# Designing a minibinder against D-aminoacyl-tRNA deacylase

A lone tryptophan stood out at this site on bacterial D-aminoacyl-tRNA deacylase, set among nonpolar strand residues near an open sheet edge. The binder had 74 residues. All effects described here were judged at the interface of computed structures, and neither structures nor outcomes were measured.

Target sequence: MRAVVQRVTSAELRVKREGEWHRHAGIGQGLVVFGGLEAADGDRDIEWMGSKIANLRVFDDQAGKMNLSLLDLVAAGTEPGLLLVSNFTVAGNAQKGRRPDFFNAMKPPTASLVFDEFVRTCHRLAQGVIVVSGLFGAEMHVVVGNDGPVTIWLDSKG

Starting binder sequence: DLDDLDFTDPELRRLFERARAYMESLARLFARIFGYPRVDRLTASVSDSGVTILLVVTNEAGNVLPIEESFPRQ

Backbone model:
Amino acid sequence: MRAVVQRVTSAELRVKREGEWHRHAGIGQGLVVFGGLEAADGDRDIEWMGSKIANLRVFDDQAGKMNLSLLDLVAAGTEPGLLLVSNFTVAGNAQKGRRPDFFNAMKPPTASLVFDEFVRTCHRLAQGVIVVSGLFGAEMHVVVGNDGPVTIWLDSKG
Amino acid sequence: DLDDLDFTDPELRRLFERARAYMESLARLFARIFGYPRVDRLTASVSDSGVTILLVVTNEAGNVLPIEESFPRQ
């Protein structure tokens, strides 16, 4: 499983329904995660990713050092957010066999089911965090109040 | 058109240059790790409060992902 993680002061996800954009989900201070499931991803990958995201030390402490995780913010008495965006792509280039670094996306409907399990895993591992997610199969617009910038990409397979 | 922006405030110009560089790096990251190789749009809105950049990326299947990021002046 691959993810792009952004530190945010706020974020909002809008979905398009019947030609119009509607607010679907939003957070204050926290993380936005653009998550991409690969065809071989399973329970170990989503567990690893959820744990990594919950414990990722990208928030500033009192000394201004990036030492605090989402869970550390919760323990300090704040309510941080985690916005999970499904970033599913076609695994088209993996079929050519000449580009071994290509993303081999998990296909619907399985991708929807595994992403829902990832969301549940994040709810379980990030207790006290406001966990919200995108709508699978919808046209989405992500609006970010950038904090930093701080961007990290993660791969559950190393 | 991003090169055509006129800045009378050096702080806003520096903020725009940093925000532009960040969004361009984000586009490259999406191309590399998620298969979004096409940048359909990279536009900016600049005000006294900061910079907002809209990035629109597209994958080979034609799925479009608009990402809008605000970079406040401080």
């Amino acid at each position: 499983m691959r993810a792009v993680v952004q530190r945010v002061t706020s974020a909002e996800l809008r979905v398009k329904r019947e030609g119009e954009w509607h607010r679907h989900a939003g957070i204050g201070q926290g993380l936005v995660v653009f998550g991409g499931l690969e065809a071989a991803d399973g329970d170990r990958d989503i567990e690893w990713m959820g744990s990594k995201i919950a414990n990722l030390r990208v928030f500033d402490d009192q000394a201004g050092k990036m030492n605090l995780s989402l869970l550390d913010l919760v323990a300090a008495g704040t309510e941080p957010g985690l916005l999970l965006v499904s970033n599913f792509t076609v695994a088209g280039n993996a079929q050519k066999g000449r580009r071994p670094d290509f993303f081999n996306a998990m296909k619907p409907p399985t991708a929807s089911l595994v992403f829902d399990e990832f969301v549940r895993t994040c709810h379980r591992l990030a207790q006290g965090v406001i966990v919200v997610s995108g709508l699978f199969g919808a046209e989405m617009h992500v609006v970010v109040g950038n904090d930093g910038p701080v961007t990290i990409w993660l791969d559950s397979k190393g | 058109d991003l090169d055509d922006l006129d800045f009378t405030d050096p702080e806003l110009r520096r903020l725009f240059e940093r925000a532009r560089a960040y969004m361009e790096s984000l586009a490259r990251l999406f191309a590399r790790i998620f298969g979004y190789p096409r940048v359909d749009r990279l536009t900016a809105s600049v005000s006294d409060s900061g910079v907002t950049i809209l990035l629109v990326v597209t994958n080979e299947a034609g799925n479009v992902l608009p990402i809008e990021e605000s970079f406040p002046r401080q």

In the starting model, the binder's first helix lay across target V4, F34 and W153, while its third strand paired with target V142, V144 and N146. Both chains had a phenylalanine at position 34. Substitutions always refer to the binder, and each trial was compared with the best design so far, called the reference.

## The helix face and the paired strand

Trial 1. Following L26E and E69D, the complex showed greatly impaired predicted binding, and no reliable pose emerged. Binder L26 had grazed target V4 and Q6, while binder E69 had hydrogen-bonded to target Q6 and N146. The shorter aspartate may have fallen short of those partners, or the new glutamate may have put charge too near a nonpolar surface.

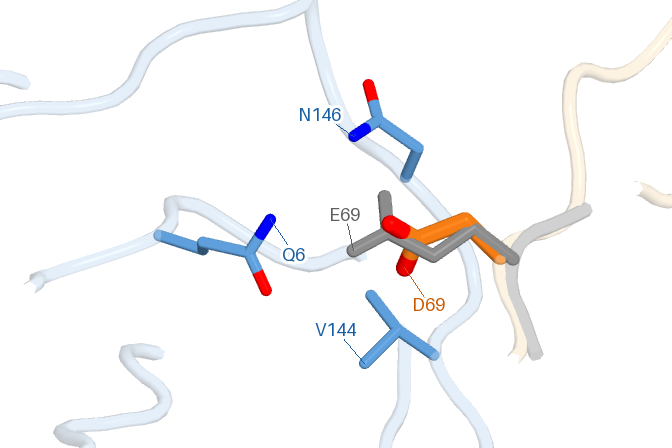
E69D laid onto the earlier pose near target Q6, V144 and N146, with the old side chain gray, the new one orange and target residues blue. In every panel, a dashed line is a polar contact in that particular model; some don't hold up in repeat predictions, and the text doesn't count them.

Trial 2. L29N and Y36F in the binder were expected to lower affinity sharply, and the placement became uncertain. Binder L29 had rested against target V4 and W153, a surface better suited to leucine than to a small polar amide. Binder Y36, in a loop, had only brushed target N87 and T89, though the loss of its hydroxyl could also have mattered.

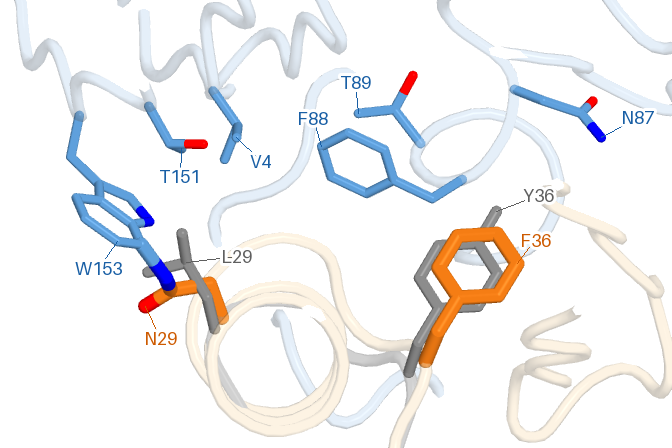
L29N and Y36F with target V4, N87, T89 and W153.

Trial 3. The I33E/E68S variant was scored against the reference, and its predicted binding was judged far worse, with no dependable pose. Binder I33 had covered target V4 and W153, where a carboxylate would probably be costly to bury. Binder E68 had hydrogen-bonded to target H141 and lain along V143, contacts that serine might be too short to keep.

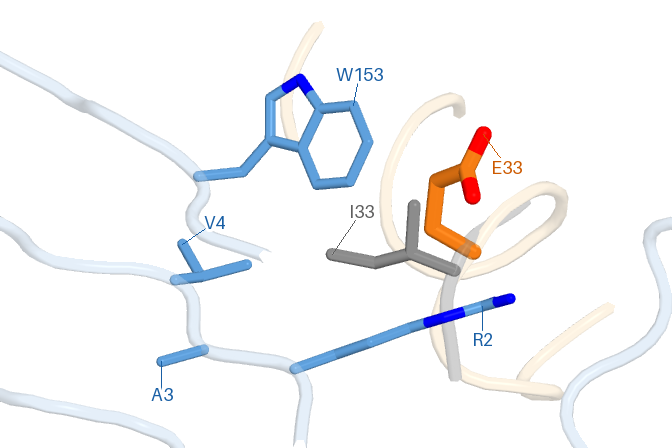
I33E laid onto the earlier pose near target R2, V4 and W153.

Trial 4. Following L26A and S70H, predicted binding fell steeply and the binder could not be placed with confidence. Binder L26 had made little target contact, and binder S70 had paired with target V144 and N146 through backbone atoms. Those contacts did not explain so large a loss.

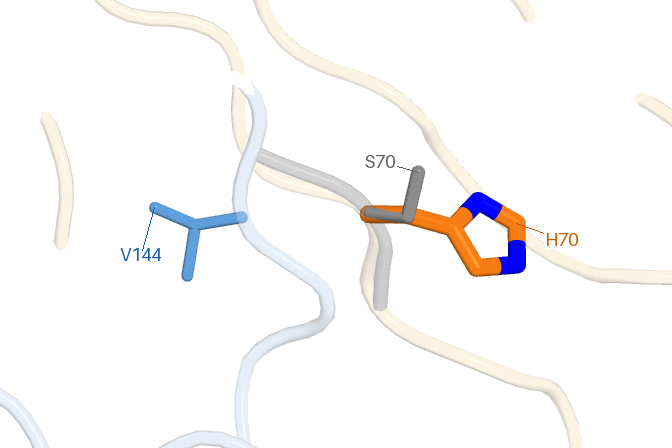
S70H laid onto the earlier pose beside target V144.

Trial 5. E60R and F71L were expected to weaken binding greatly, leaving no trustworthy pose. Binder E60, in a loop, had skimmed target G92 and N93, and binder F71 had leaned on target N146. Reversing the charge near target K96 and R99 may have been unfavorable, as may removing the ring at the strand's end.

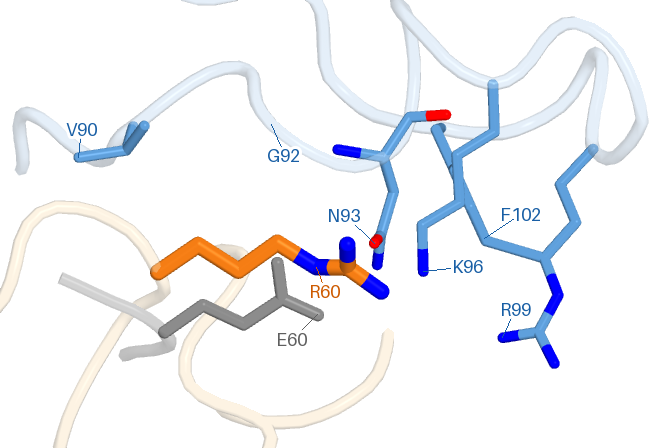
E60R near target G92, N93, K96 and R99.

Trial 6. The A61P/E68D variant was judged far worse than the reference in predicted binding, and its pose was unresolved. Binder A61 had no persistent target contact, but proline could have strained its loop. Aspartate kept the charge of binder E68 while shortening its reach toward target H141 and V143.

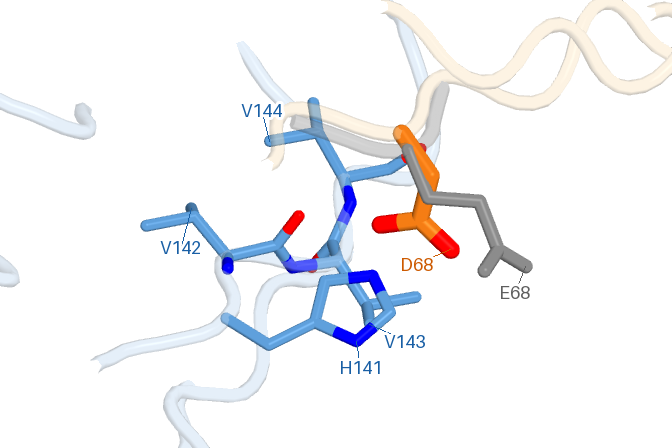
E68D laid onto the earlier pose along target H141 to V144.

Trial 7. Following E69Q and S70V, the complex showed improved predicted binding. Binder Q69 kept the glutamate's hydrogen bonds to target Q6 and N146 and its contact with V144. Binder V70 preserved the strand pairing and added a backbone hydrogen bond to target N146. Binder F71 reached target P149, and binder Y22 traded its bond to target Q6 for one to the T151 backbone.

A neutral amide can donate and accept hydrogen bonds without burying a charge, and valine favors strands, so either substitution could have helped. Both were carried forward in the new reference.

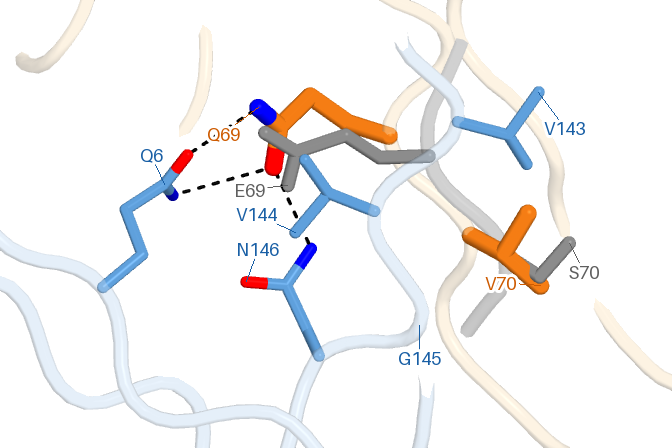
E69Q and S70V with target Q6, V144 and N146.

Trial 8. V64T and P66S were expected to lower affinity. Binder T64, like the valine, met target M140 only lightly. Binder S66 kept the proline's contacts with target H141 and V142 and added hydrogen bonds to H141 and the M140 backbone. However, binder V70 lost its added bond to target N146, and binder Y22 switched back from the T151 backbone to Q6. New bonds at one end of the strand may not have repaid these shifts, or the loss of proline's rigidity.

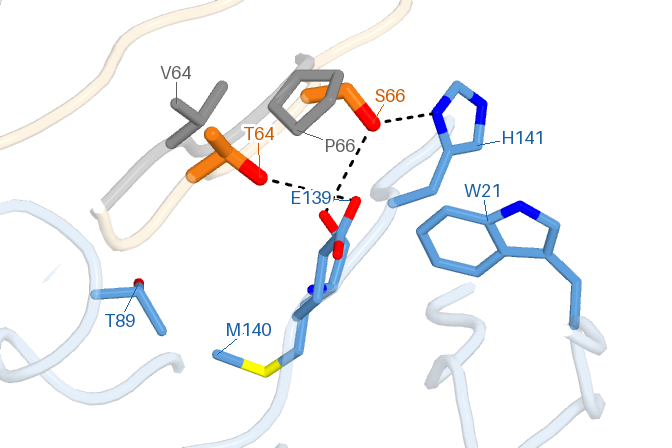
P66S and V64T near target T89, M140 and H141.

## The helix tip and the sheet edge

Trial 9. The F34I/V70Q variant was compared with the reference, and its predicted binding was judged better. At the helix tip, binder I34 touched the same target residues as the phenylalanine had (R2, A3, V4, F34, G35 and G36) and added a backbone hydrogen bond to target N87. Binder Q70 kept the strand pairing and extended onto target V143.

Nearby, binder L26 settled against target Q6 and binder Y36 against N87, while binder F30 left target V4. The backbone bond to target R2 passed from binder I33 to R32. A more compact tip may have seated the helix better, but its share could not be separated from the glutamine's. This variant became the reference, carrying I34, Q69 and Q70.

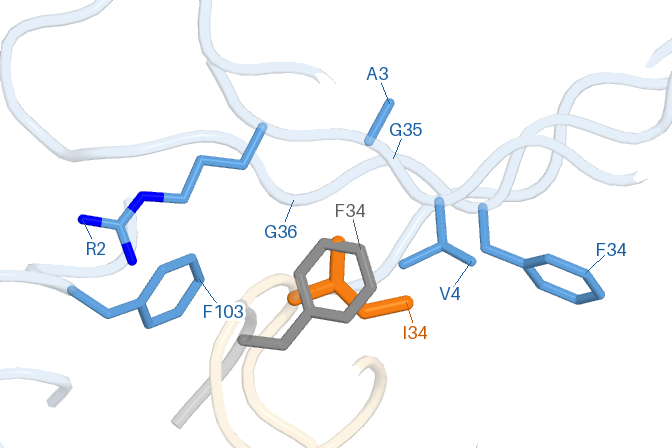
F34I against target R2, A3, V4, F34, G35 and G36.

Trial 10. Following L29K and I34V, the modelled complex showed impaired binding. Binder K29 touched target T151 and W153 but gave up the leucine's contact with V4. Binder V34 retained target A3, V4 and the bond to N87, yet no longer reached R2, F34, G35 or G36. Binder I33 also slipped off target V4, so thinner nonpolar coverage was a plausible cause.

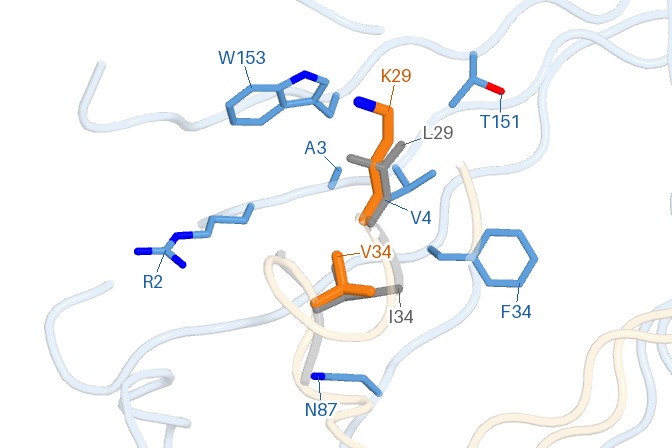
I34V and L29K with target A3, V4, F34, T151 and W153.

Trial 11. P37Q and E68K were expected to reduce affinity substantially. Binder Q37 gained a contact with target F102, where the proline had held none. Binder K68 kept the glutamate's pairing with target V142 and V144 and its contact with V143. The contacts did not account for the drop, which might have reflected the charge reversal or a looser loop.

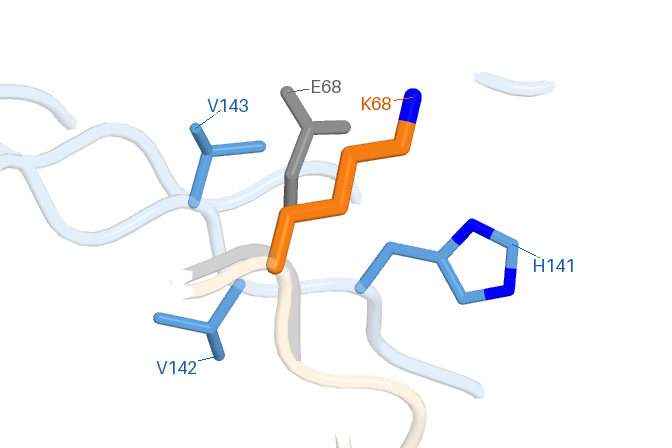
E68K beside target H141, V142 and V143.

Trial 12. The Q69E/Q70L variant was rated far below the reference in predicted binding and had no credible pose. Binder Q69 had bonded to target Q6 and N146, and binder Q70 had lain against target V143. Glutamate at 69 had been compatible with the starting pose, so the leucine or the combination was suspect, although neither was tested alone.

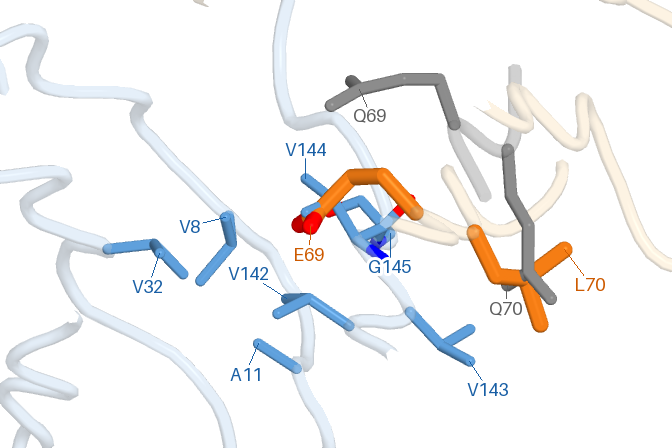
Q70L and Q69E laid onto the earlier pose along target V142 to G145.

## The loops and neighboring contacts

Trial 13. Following N59Y and E60D, predicted binding was impaired. Binder N59, on the second strand, had hydrogen-bonded to target N87, whereas the tyrosine lay against F88 and V90. Binder D60 met target V90 in place of the glutamate's faint contact with R99. Binder F30 and I33 gained target F88, but L29 lost V4, and I33 and I34 lost R2. The new loop contacts seemed to come at the expense of the helix's seating.

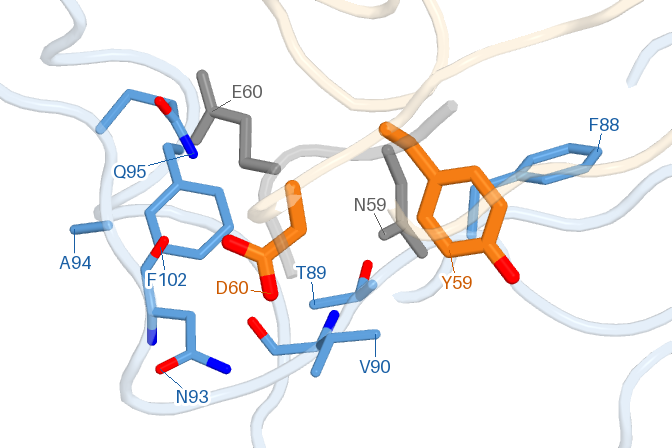
E60D and N59Y near target F88, T89 and V90.

Trial 14. I34F and Q70T were expected to lower affinity considerably. Binder F34 covered the isoleucine's patch and touched target N87, but lacked the backbone bond to it. Binder T70 stayed paired while losing target V143 and the additional bond to N146, and binder F71 left target P149. This roughly undid the gains of trial 9, again without separating the two positions.

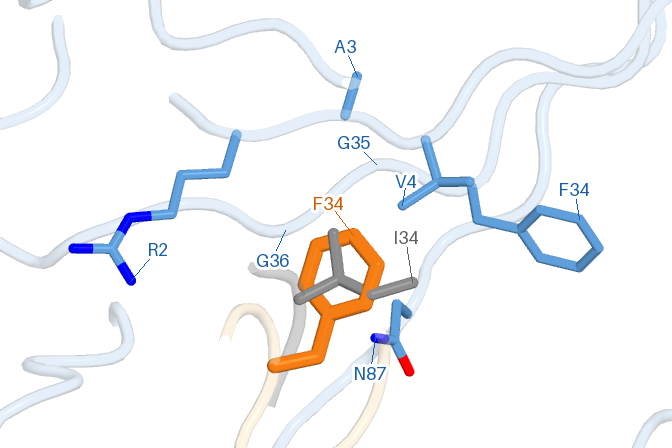
I34F against target R2, V4, F34, G36 and N87.

Trial 15. The I33E/I34F variant was scored against the reference, and its computed binding was judged far worse. Binder E33 formed a salt bridge with target R2 and still touched W153, but left V4. Binder F34 shifted toward target W153, losing V4, F34, G35 and the bond to N87. The salt bridge apparently could not make up for uncovering the nonpolar patch.

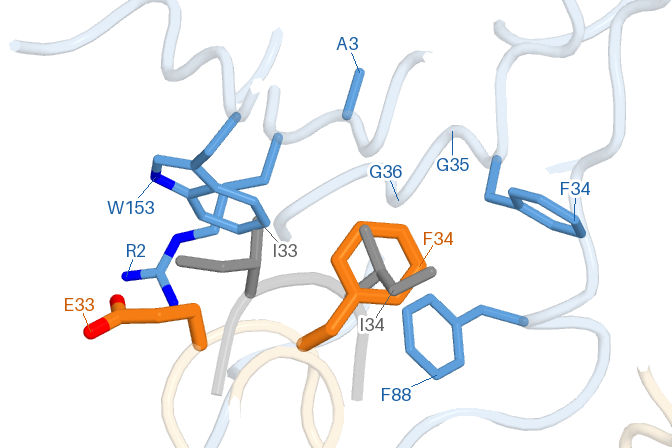
I34F and I33E near target R2, A3, F34 and W153.

Trial 16. Following E60A and F71Y, the complex showed essentially unchanged predicted binding. Binder A60 touched target D101 instead of grazing R99, and binder N63 gained a bond to the target V90 backbone. Binder Y71 met target N146 and P149 as the phenylalanine had, suggesting room for a hydroxyl. The reference was retained.

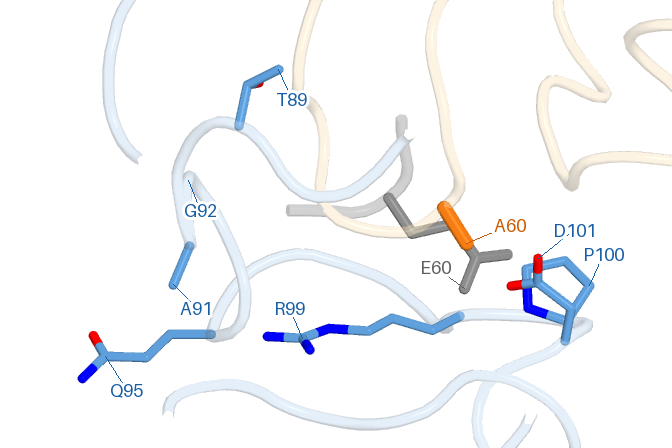
E60A near target R99, P100 and D101.

Trial 17. L26G and I33S were expected to weaken binding. Binder G26 lost the leucine's contact with target Q6, and glycine may also have destabilized the helix. Binder S33 hydrogen-bonded to target W153 but surrendered the isoleucine's packing against R2, V4 and W153. Binder L29 left target V4 too, consistent with this surface preferring nonpolar bulk.

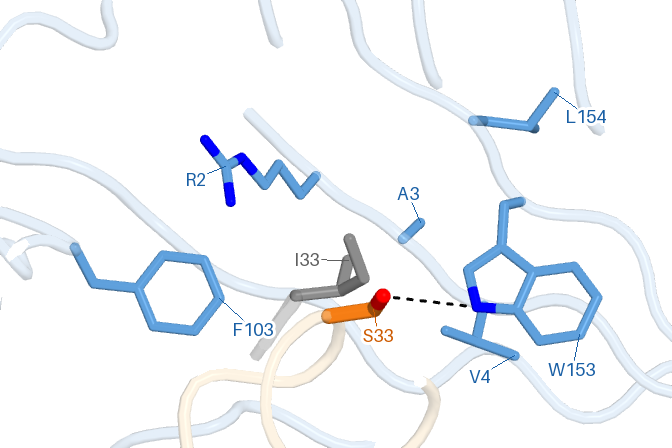
I33S near target R2, V4 and W153.

Trial 18. The F30M/E68Q variant was judged worse than the reference in predicted binding. Binder M30 still touched target F34, and binder Q68 kept the glutamate's strand pairing and contact with target V143. The losses lay elsewhere, as binder I34 left target R2 and G36 and binder Q70 left V143. A more flexible side chain at 30 or the missing charge at 68 may have loosened the fit.

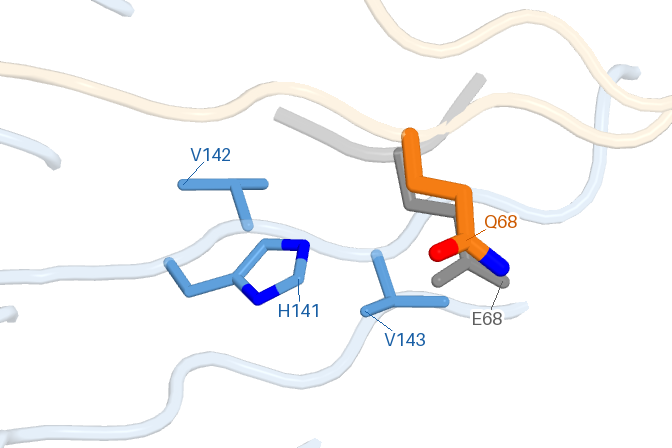
E68Q beside target H141, V142 and V143.

## What this target wants

The best design came from trial 9 and differed from the start by F34I, E69Q and S70Q. Its modelled interface was confident, and its predicted binding was far better than the start's.

Final binder sequence: DLDDLDFTDPELRRLFERARAYMESLARLFARIIGYPRVDRLTASVSDSGVTILLVVTNEAGNVLPIEQQFPRQ

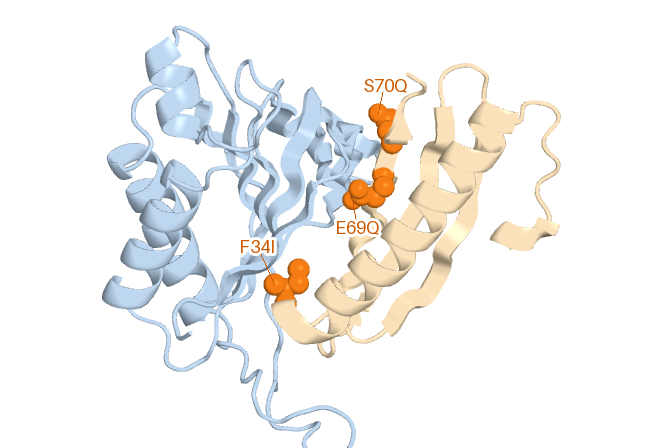
The whole final complex, with the target pale blue, the binder pale orange and side chains that differ from the start as orange spheres.

The predictions favored a nonpolar helix face, with binder L29 and I33 over target V4 and W153, and binder F30, L65 and I67 against target F34. At the helix tip they favored isoleucine, which spanned the patch and allowed a backbone bond to target N87. Binder Y22, L26 and N59 supplied supporting contacts with target T151, Q6 and N87, respectively.

Along the sheet edge, they favored unbroken pairing from binder positions 66 to 70. The preferred set was P66, E68, a glutamine at 69 bonding to target Q6 and N146, and a glutamine at 70 reaching target V143. Either phenylalanine or tyrosine suited 71, and 60 tolerated alanine.

The predictions disfavored variants with polar or charged residues at 29 or 33, a smaller residue at 26 or 34, or any tested replacement of E68. New hydrogen bonds or a salt bridge did not rescue designs that lost packing. Since every substitution came with a partner, these preferences for individual positions remained inferences.